# Mutational analysis of a minibinder against a Bacillus ABC transporter protein

The target is a putative ABC transport system ATP-binding protein from Bacillus: MKEETPAISFLSAGKRFEQNHTSFDVLSRVTGHIQKGSITALIGPSGAGKSTLLSLCNLMNTPDEGEVLVFGKEIRHWDIRELRKTAGLAFQSAPVMDGMVRDNLLLAEKLHGAQHYTPEELADFTDLPRGLLDRNAKELSGGQRQKLSLARTLAGLPSILLLDEITSALDPSSVLTIEKLITKLHRQKQLTILWITHNLEQAERLSDTVWFMAEGRLLETAETKTFFKEPKHEKARALLQGSGC

The starting design is a 63-residue minibinder: MSLEKVLEQAKEFLKEEGVEVFEEPEKTRRYVKFWFNEVFPYADDDPDDLDFDPDELLRELFK

This is the structural model for those sequences.
Amino acid sequence: MKEETPAISFLSAGKRFEQNHTSFDVLSRVTGHIQKGSITALIGPSGAGKSTLLSLCNLMNTPDEGEVLVFGKEIRHWDIRELRKTAGLAFQSAPVMDGMVRDNLLLAEKLHGAQHYTPEELADFTDLPRGLLDRNAKELSGGQRQKLSLARTLAGLPSILLLDEITSALDPSSVLTIEKLITKLHRQKQLTILWITHNLEQAERLSDTVWFMAEGRLLETAETKTFFKEPKHEKARALLQGSGC
Amino acid sequence: MSLEKVLEQAKEFLKEEGVEVFEEPEKTRRYVKFWFNEVFPYADDDPDDLDFDPDELLRELFK
Repeated sequence: MKEETPAISFLSAGKRFEQNHTSFDVLSRVTGHIQKGSITALIGPSGAGKSTLLSLCNLMNTPDEGEVLVFGKEIRHWDIRELRKTAGLAFQSAPVMDGMVRDNLLLAEKLHGAQHYTPEELADFTDLPRGLLDRNAKELSGGQRQKLSLARTLAGLPSILLLDEITSALDPSSVLTIEKLITKLHRQKQLTILWITHNLEQAERLSDTVWFMAEGRLLETAETKTFFKEPKHEKARALLQGSGC
Repeated sequence: MSLEKVLEQAKEFLKEEGVEVFEEPEKTRRYVKFWFNEVFPYADDDPDDLDFDPDELLRELFK
């Protein structure tokens, strides 16, 4: 039988960063494939390059070396509008636009040309109280802003969801609500999800596959149960031993 | 679309949102990231092909 095209392919992807007129490698020859309809947890220490890797998937950054393919097409050959619709990125501490919460949620209709959900539905999905819809978005707490940002990303019904620590600022009940929403969307829509989290229990309970990164390199990939039971790379073992998993 | 046109659009967005580029560099980075991710691709006259590296936008903005 014929192999299915991965949702995302990293082909020796490299990225350099400039700081104070000095260049540093943030990613070094990352190769790996994200299967359609999977939930992949991307874990590893701070500075491992996780957010940079995620940013390549929807052309928020370009690779300096190698290629990144989305549904088999290299990101630099995509219509950027279609790429951002297809691979929706929600990141930590994303800002909100000045104006009403309701107007922030309706931005997705303007950007994608169709309204799939009402502002009320989006608020409910993300555990954002409806009473906030007519407040200025700049008045929201950090956690409420994170919920709003996630709701904006979901409004477009992406095929790939790129999540950069989107539950880190939320209270426990909101974390569970968001996790249940993401799990539901994954099952119902065959959604492909690449999720950065520092919460190893979250990674273990939600993901199908783990990607372990350190120092700009992809050091281990494994089925989630296998990874948490028998991590192979010594740095992955150290991470799990330090966590008490 | 040229870096110069994109830079002008980003500056206008930052002005509308009340972001002080040089006094608030981390806020500027977050707002540009948000704008470039969620707003920029859907401008009516926004071309499909970019002729610059997105990292260049931030470097030029802080000049």

The site combines nonpolar target residues (Met60, Phe91, Pro95, Met97, Leu107, Leu111) with basic ones (Lys15, Arg81, Arg84, Lys138, Arg152). The binder meets it mainly through helix 2, with further contacts from helix 1, helix 3 and the loop preceding helix 3. Nothing was measured in the laboratory: all structures and effects on binding are computed predictions.

## Round 1: Lys33Leu/Arg59Gly

In the starting binder, Lys33 of helix 2 lies against target Met60 and Phe91, while Arg59 of helix 3 only grazes target Glu18. The double mutant ranks far lower and is discarded. It cannot be placed reliably on the target, so contacts offer no explanation, though the more engaged Lys33 is the likelier loss.

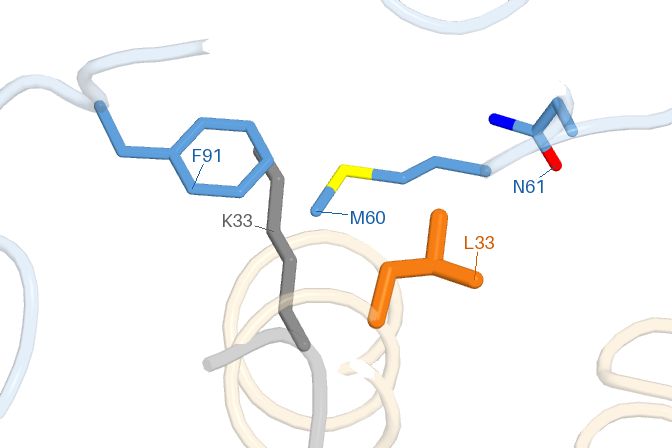
Lys33Leu, with the old side chain in gray, the new in orange, and target Met60, Asn61 and Phe91 in blue. Dashes in these pictures mark polar contacts in a single prediction; some don't hold up in repeat predictions, and the text doesn't count them.

## Round 2: Phe36Gln/Leu50Trp

Binder Phe36, in helix 2, rests on target Met60 and hydrogen-bonds through its backbone to Arg84; loop residue Leu50 brushes target Leu59 and Ile80. Predicted binding is weaker than for the starting design, which stands. Gln36 keeps both contacts, but Trp50 finds no lasting partner, and binder Asp53 loses its salt bridge to target Lys15. Polar glutamine may cover methionine less well, or bulky tryptophan may disturb the loop.

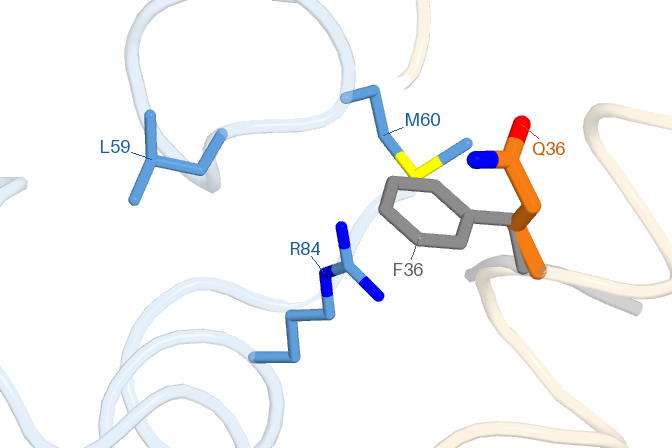
Phe36Gln beside target Leu59, Met60 and Arg84.

## Round 3: Arg30Glu/Phe36Tyr

The ring against target Met60 gains a hydroxyl, and glutamate replaces helix 2's Arg30, which touches target Ser93 and Pro95 and hydrogen-bonds to the Ser93 backbone. The variant ranks about level with the start and is not kept. Glu30 retains only the packing against Ser93, while Tyr36 reproduces the phenylalanine contacts, suggesting that either ring fits.

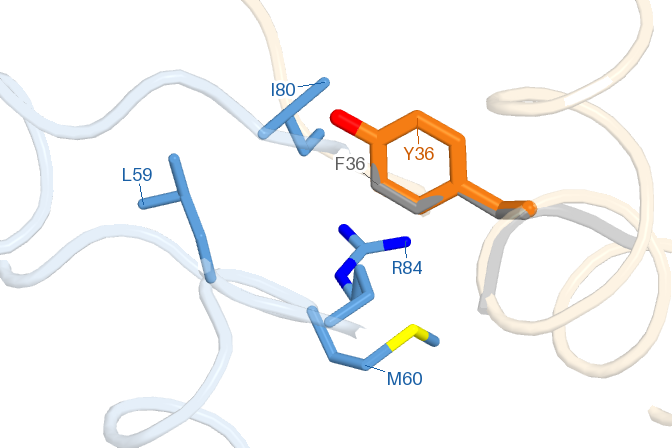
Phe36Tyr with target Leu59, Met60, Ile80 and Arg84.

## Round 4: Phe34Trp/Phe36Met

Binder Phe34 projects from helix 2 among target Pro95, Met97, Leu107 and Arg152, while binder Phe36 covers target Met60. Changing both gives a far poorer predicted binder than the start, and it is dropped. No dependable binding arrangement emerges. Tryptophan may be too large for the pocket, although its effect cannot be separated from that of Met36.

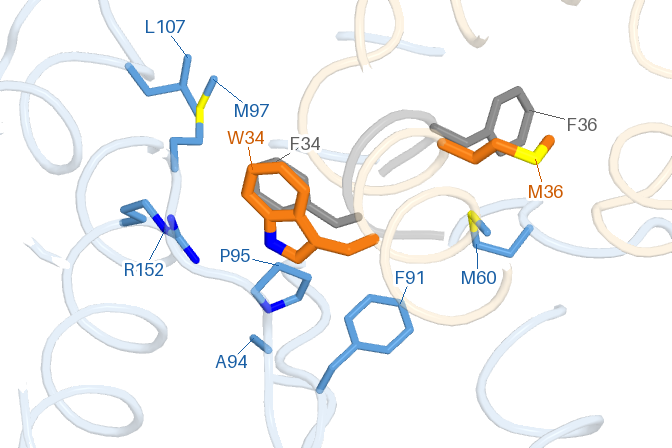
Phe34Trp/Phe36Met among target Met60, Phe91, Pro95, Met97, Leu107 and Arg152.

## Round 5: Tyr42Phe

This mutation removes the hydroxyl from binder Tyr42, a loop residue set against target Arg81, Leu111 and His112. The ranking is essentially unchanged, so the starting design remains. Phe42 keeps those neighbours and also reaches target Arg84 and Lys85. The hydroxyl appears dispensable, and the added contacts bring no evident advantage.

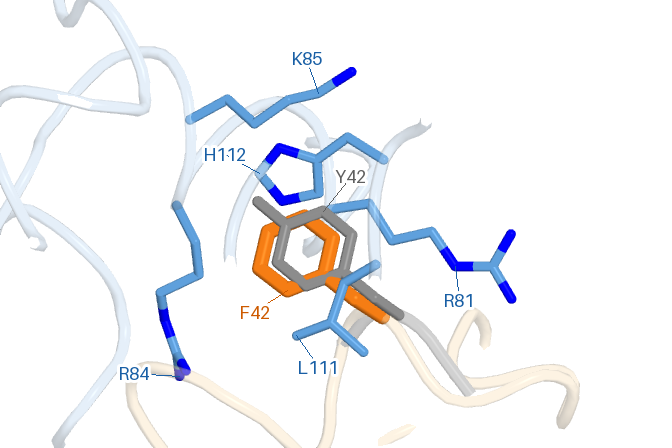
Tyr42Phe with target Arg81, Arg84, Lys85, Leu111 and His112.

## Round 6: Pro54Ile

Binder Pro54 sits at the beginning of helix 3, touching target Met60. With isoleucine there, predicted binding is stronger, and this becomes the best design so far. Ile54 still contacts Met60 and adds a hydrogen bond between their backbones. Neighbouring binder Asp53 gains contact with target Asn61 and hydrogen bonds to Thr62. Proline has no backbone NH, so supplying one plausibly lets this segment pair with the target loop.

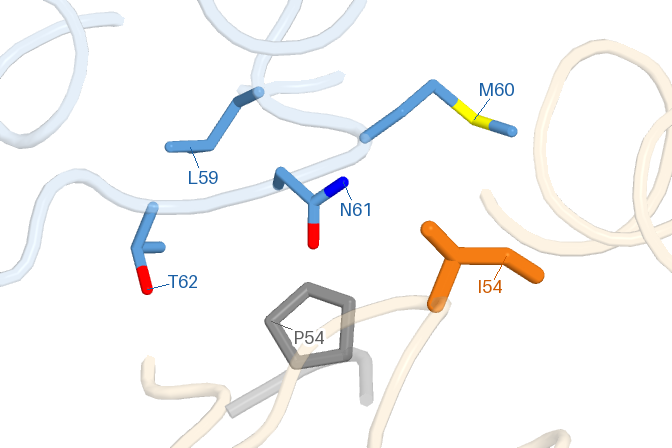
Pro54Ile alongside target Leu59, Met60, Asn61 and Thr62.

## Round 7: Tyr31Val/Asp53Gln

Tyr31 of binder helix 2 lies on target Pro95, and loop residue Asp53 engages target Lys15, Asn61 and Thr62. The variant ranks far worse than the Pro54Ile design and is set aside. Its position on the target is uncertain. Glutamine lacks the charge for the Lys15 salt bridge and valine has no ring to lay against proline; either could matter.

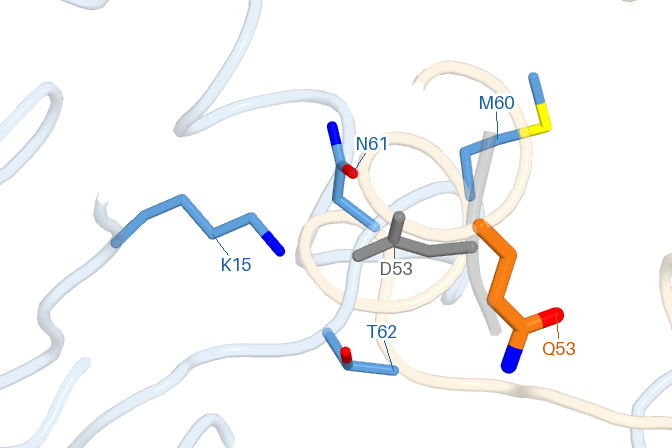
Asp53Gln, overlaid on the earlier design's pose, with target Lys15, Met60, Asn61 and Thr62.

## Round 8: Phe36Met/Ile54Ala

Both mutated binder residues, Phe36 and Ile54, lean on target Met60. The result is inferior by the score, leaving the Pro54Ile design in place. Both replacements preserve their contacts, including the backbone bond at position 54, but binder Lys33 parts from target Met60 and Phe91. The backbone bond therefore seems insufficient, and side-chain bulk around Met60 may also count.

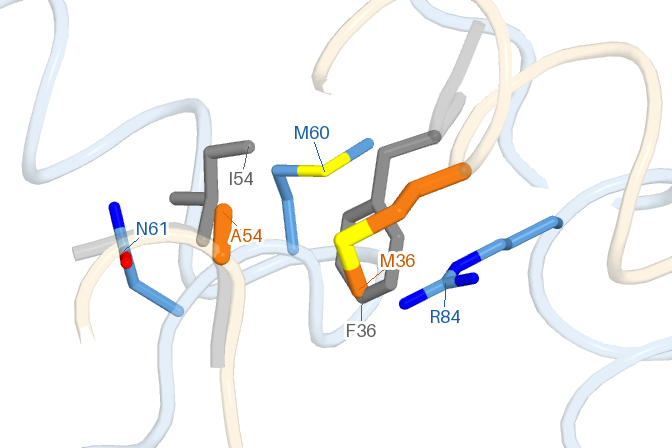
Phe36Met/Ile54Ala near target Met60, Asn61 and Arg84.

## Round 9: Arg30Glu/Tyr42Phe

Two earlier mutations return on the Pro54Ile background. Here binder Arg30 contacts target Ser93 and Pro95, and binder Tyr42 meets target Arg81, Leu111 and His112, hydrogen-bonding to the Arg81 backbone. The combination ranks higher, and both mutations are carried forward.

Glu30 touches only Ser93, Phe42 adds target Arg84 and Lys85, and binder Tyr31 gains a hydrogen bond to the backbone of target Val96. A more negative binder may suit this basic site. Neither mutation improved its earlier variant, however, so the benefit may depend on their pairing or on Ile54.

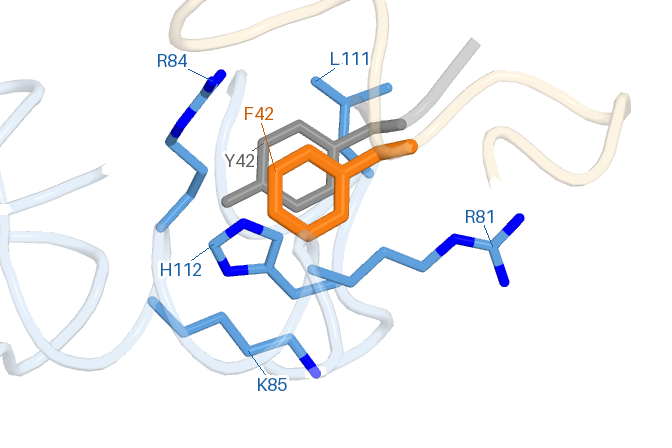
Tyr42Phe among target Arg81, Arg84, Lys85, Leu111 and His112.

## Round 10: Asp48Asn/Asp55Ser

In the best design so far, loop residue Asp48 has no persistent target contact, and Asp55 of helix 3 only skims target Lys15, Phe17 and Asn61. Neutralizing both yields a better predicted binder, which is adopted.

Asn48 hydrogen-bonds to target Asp79 and the Ile80 backbone, while Ser55 rests on target Phe17 and hydrogen-bonds to Asn61. Unlike charged aspartate, both side chains can donate hydrogen bonds, and asparagine avoids possible repulsion from Asp79. These gains apparently outweigh hydrogen bonds lost at binder Asn37 and Asp53, though neither mutation is tested alone.

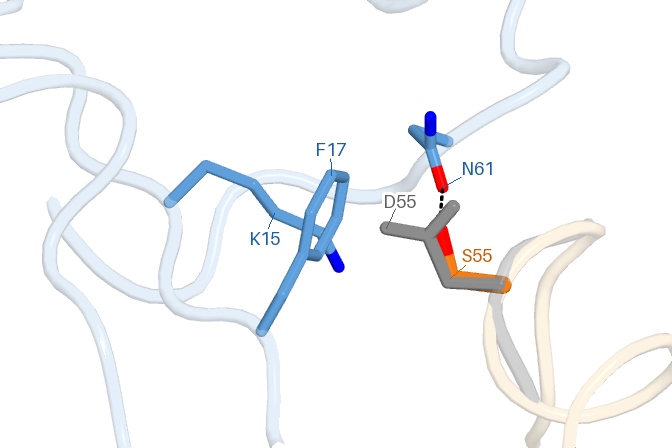
Asp55Ser with target Lys15, Phe17 and Asn61.

## Round 11: Asn37Asp/Asp53Ala

Asn37 of binder helix 2 hydrogen-bonds to target Asn58 and, through its backbone, Arg84, while touching Met60 and Phe91. Binder Asp53 pairs with target Lys15. Predicted binding becomes far weaker, and the variant is rejected. No trustworthy complex is obtained; burying a charge at position 37 and deleting the salt bridge are both plausible causes.

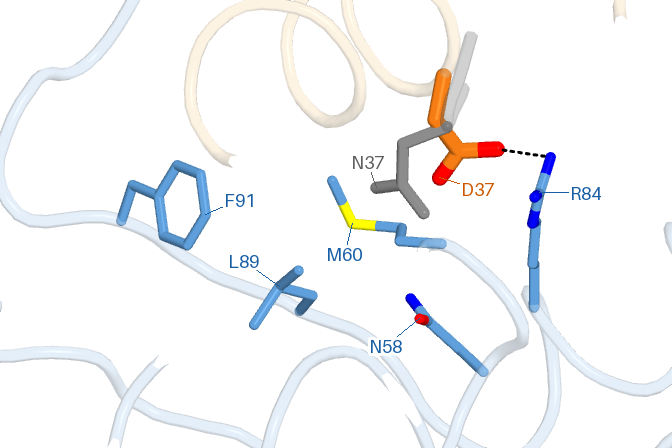
Asn37Asp amid target Asn58, Met60, Arg84, Leu89 and Phe91.

## Round 12: Glu38Asp/Ser55Thr

Glu38 of binder helix 2 forms a salt bridge with target Arg152, and binder Ser55 meets target Phe17 and Asn61. The variant is comparable by the score to the round 10 design, which is retained. Thr55 preserves the serine contacts, whereas the shorter Asp38 loses the bridge. That ion pair may contribute little, unless threonine compensates.

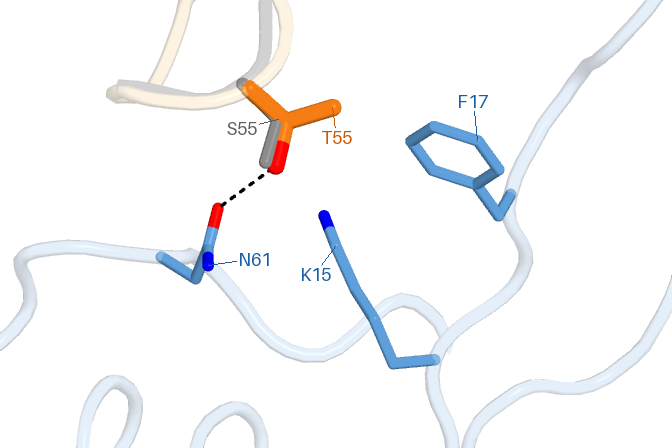
Ser55Thr beside target Lys15, Phe17 and Asn61.

## Round 13: Glu17Asp/Phe42His

From binder helix 1, Glu17 touches target Met97, hydrogen-bonds to Asp98 and Lys138, and forms a salt bridge with the latter. Binder Phe42 lies among target Arg81, Lys85, Leu111 and His112. This pair of mutations ranks lower and is not kept. Asp17 holds the hydrogen bonds but loses Met97 and the bridge; His42 bonds to the Leu111 backbone but leaves Lys85 and His112. Shorter reach, a more polar ring, or both may be responsible.

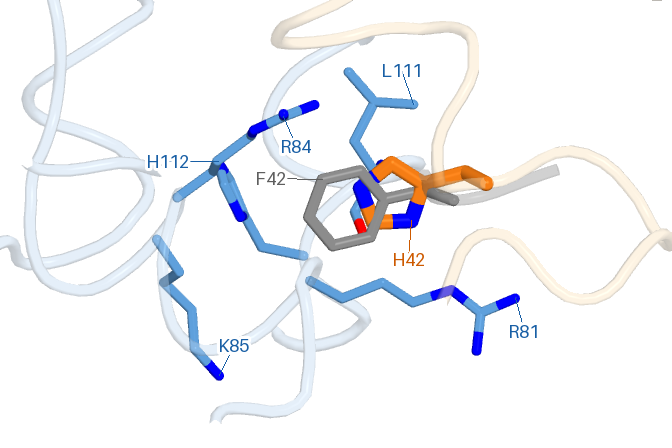
Phe42His with target Arg81, Arg84, Lys85, Leu111 and His112.

## Round 14: Phe34Asp/Asp53Tyr

Binder Phe34 fills the pocket by target Pro95, Met97 and Leu107, while binder Asp53 contacts target Lys15, Asn61 and Thr62. The variant is far inferior by the score to the best design so far and is abandoned. It has no reliable docking position. Aspartate probably suits the largely nonpolar pocket poorly, and tyrosine cannot supply the salt bridge.

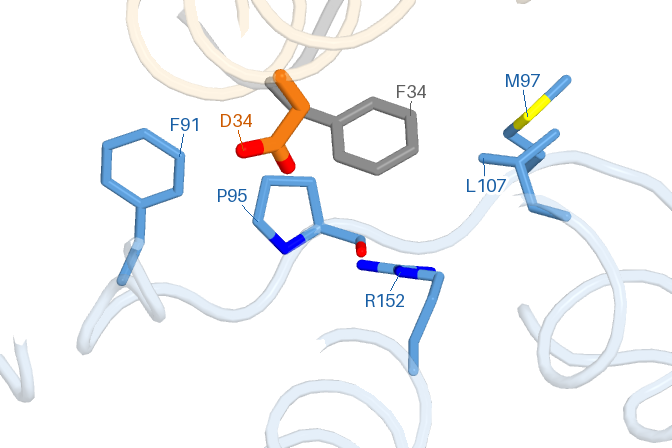
Phe34Asp, superimposed on the earlier design's pose, with target Phe91, Pro95, Met97, Leu107 and Arg152.

## Round 15: Val39Met/Asp53Glu

Val39 of binder helix 2 makes marginal contact with target Leu107 and Leu111, and binder Asp53, the partner of target Lys15, is lengthened by one carbon. The variant ranks far worse and is discarded. The binder docks differently, with Met39 against target Pro95, Val96 and Met97, and Glu53 without a stable partner. Methionine may compete for the surface used by binder Phe34, or glutamate may fit poorly despite its conserved charge.

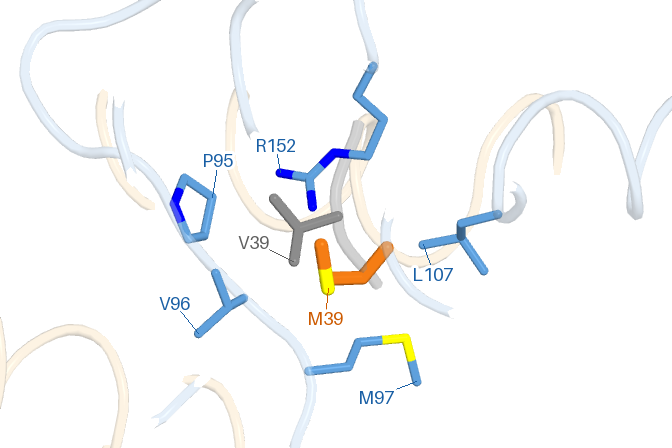
Val39Met, with the old binder laid onto the new pose, near target Pro95, Val96, Met97, Leu107 and Arg152.

## The final design and the target's preferences

The best design overall comes from round 10, carries Arg30Glu/Tyr42Phe/Asp48Asn/Pro54Ile/Asp55Ser, and ranks far higher than the start, with a confidently predicted interface: MSLEKVLEQAKEFLKEEGVEVFEEPEKTREYVKFWFNEVFPFADDDPNDLDFDISELLRELFK

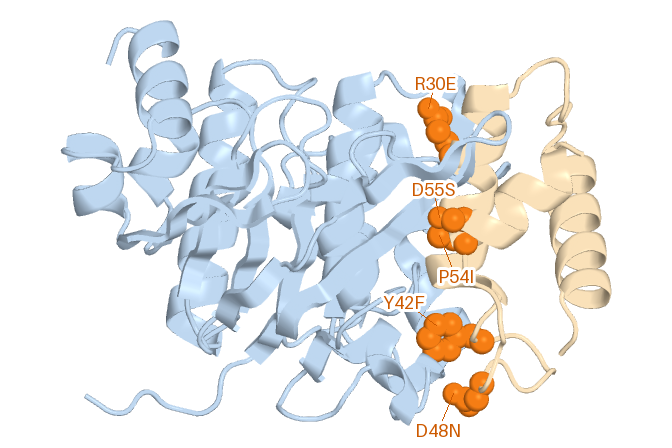
The final complex, with the target pale blue, the binder pale orange and side chains that differ from the start as orange spheres.

The predictions favor a binder whose helix 2 places Phe34 in the target's Pro95, Met97 and Leu107 pocket, with Tyr31 alongside, and gathers Lys33, an aromatic residue 36 and neutral Asn37 around target Met60. Beyond that helix, they favor Glu17 reaching target Lys138 and a phenyl ring at position 42 between target Arg81 and Leu111. Along the target's Met60 to Thr62 loop, the preferred binder residues are Asp53, a bulky nonpolar residue with a free backbone NH at 54, and serine or threonine at 55. A neutral hydrogen-bond donor at 48 suits target Asp79.

Of these preferences, only Pro54Ile is isolated as a gain; the rest are inferred from paired mutations. Within that limit, the predictions argue against enlarging or charging binder position 34, charging 37, placing methionine at 39, replacing Asp53, or reducing the bulk around target Met60.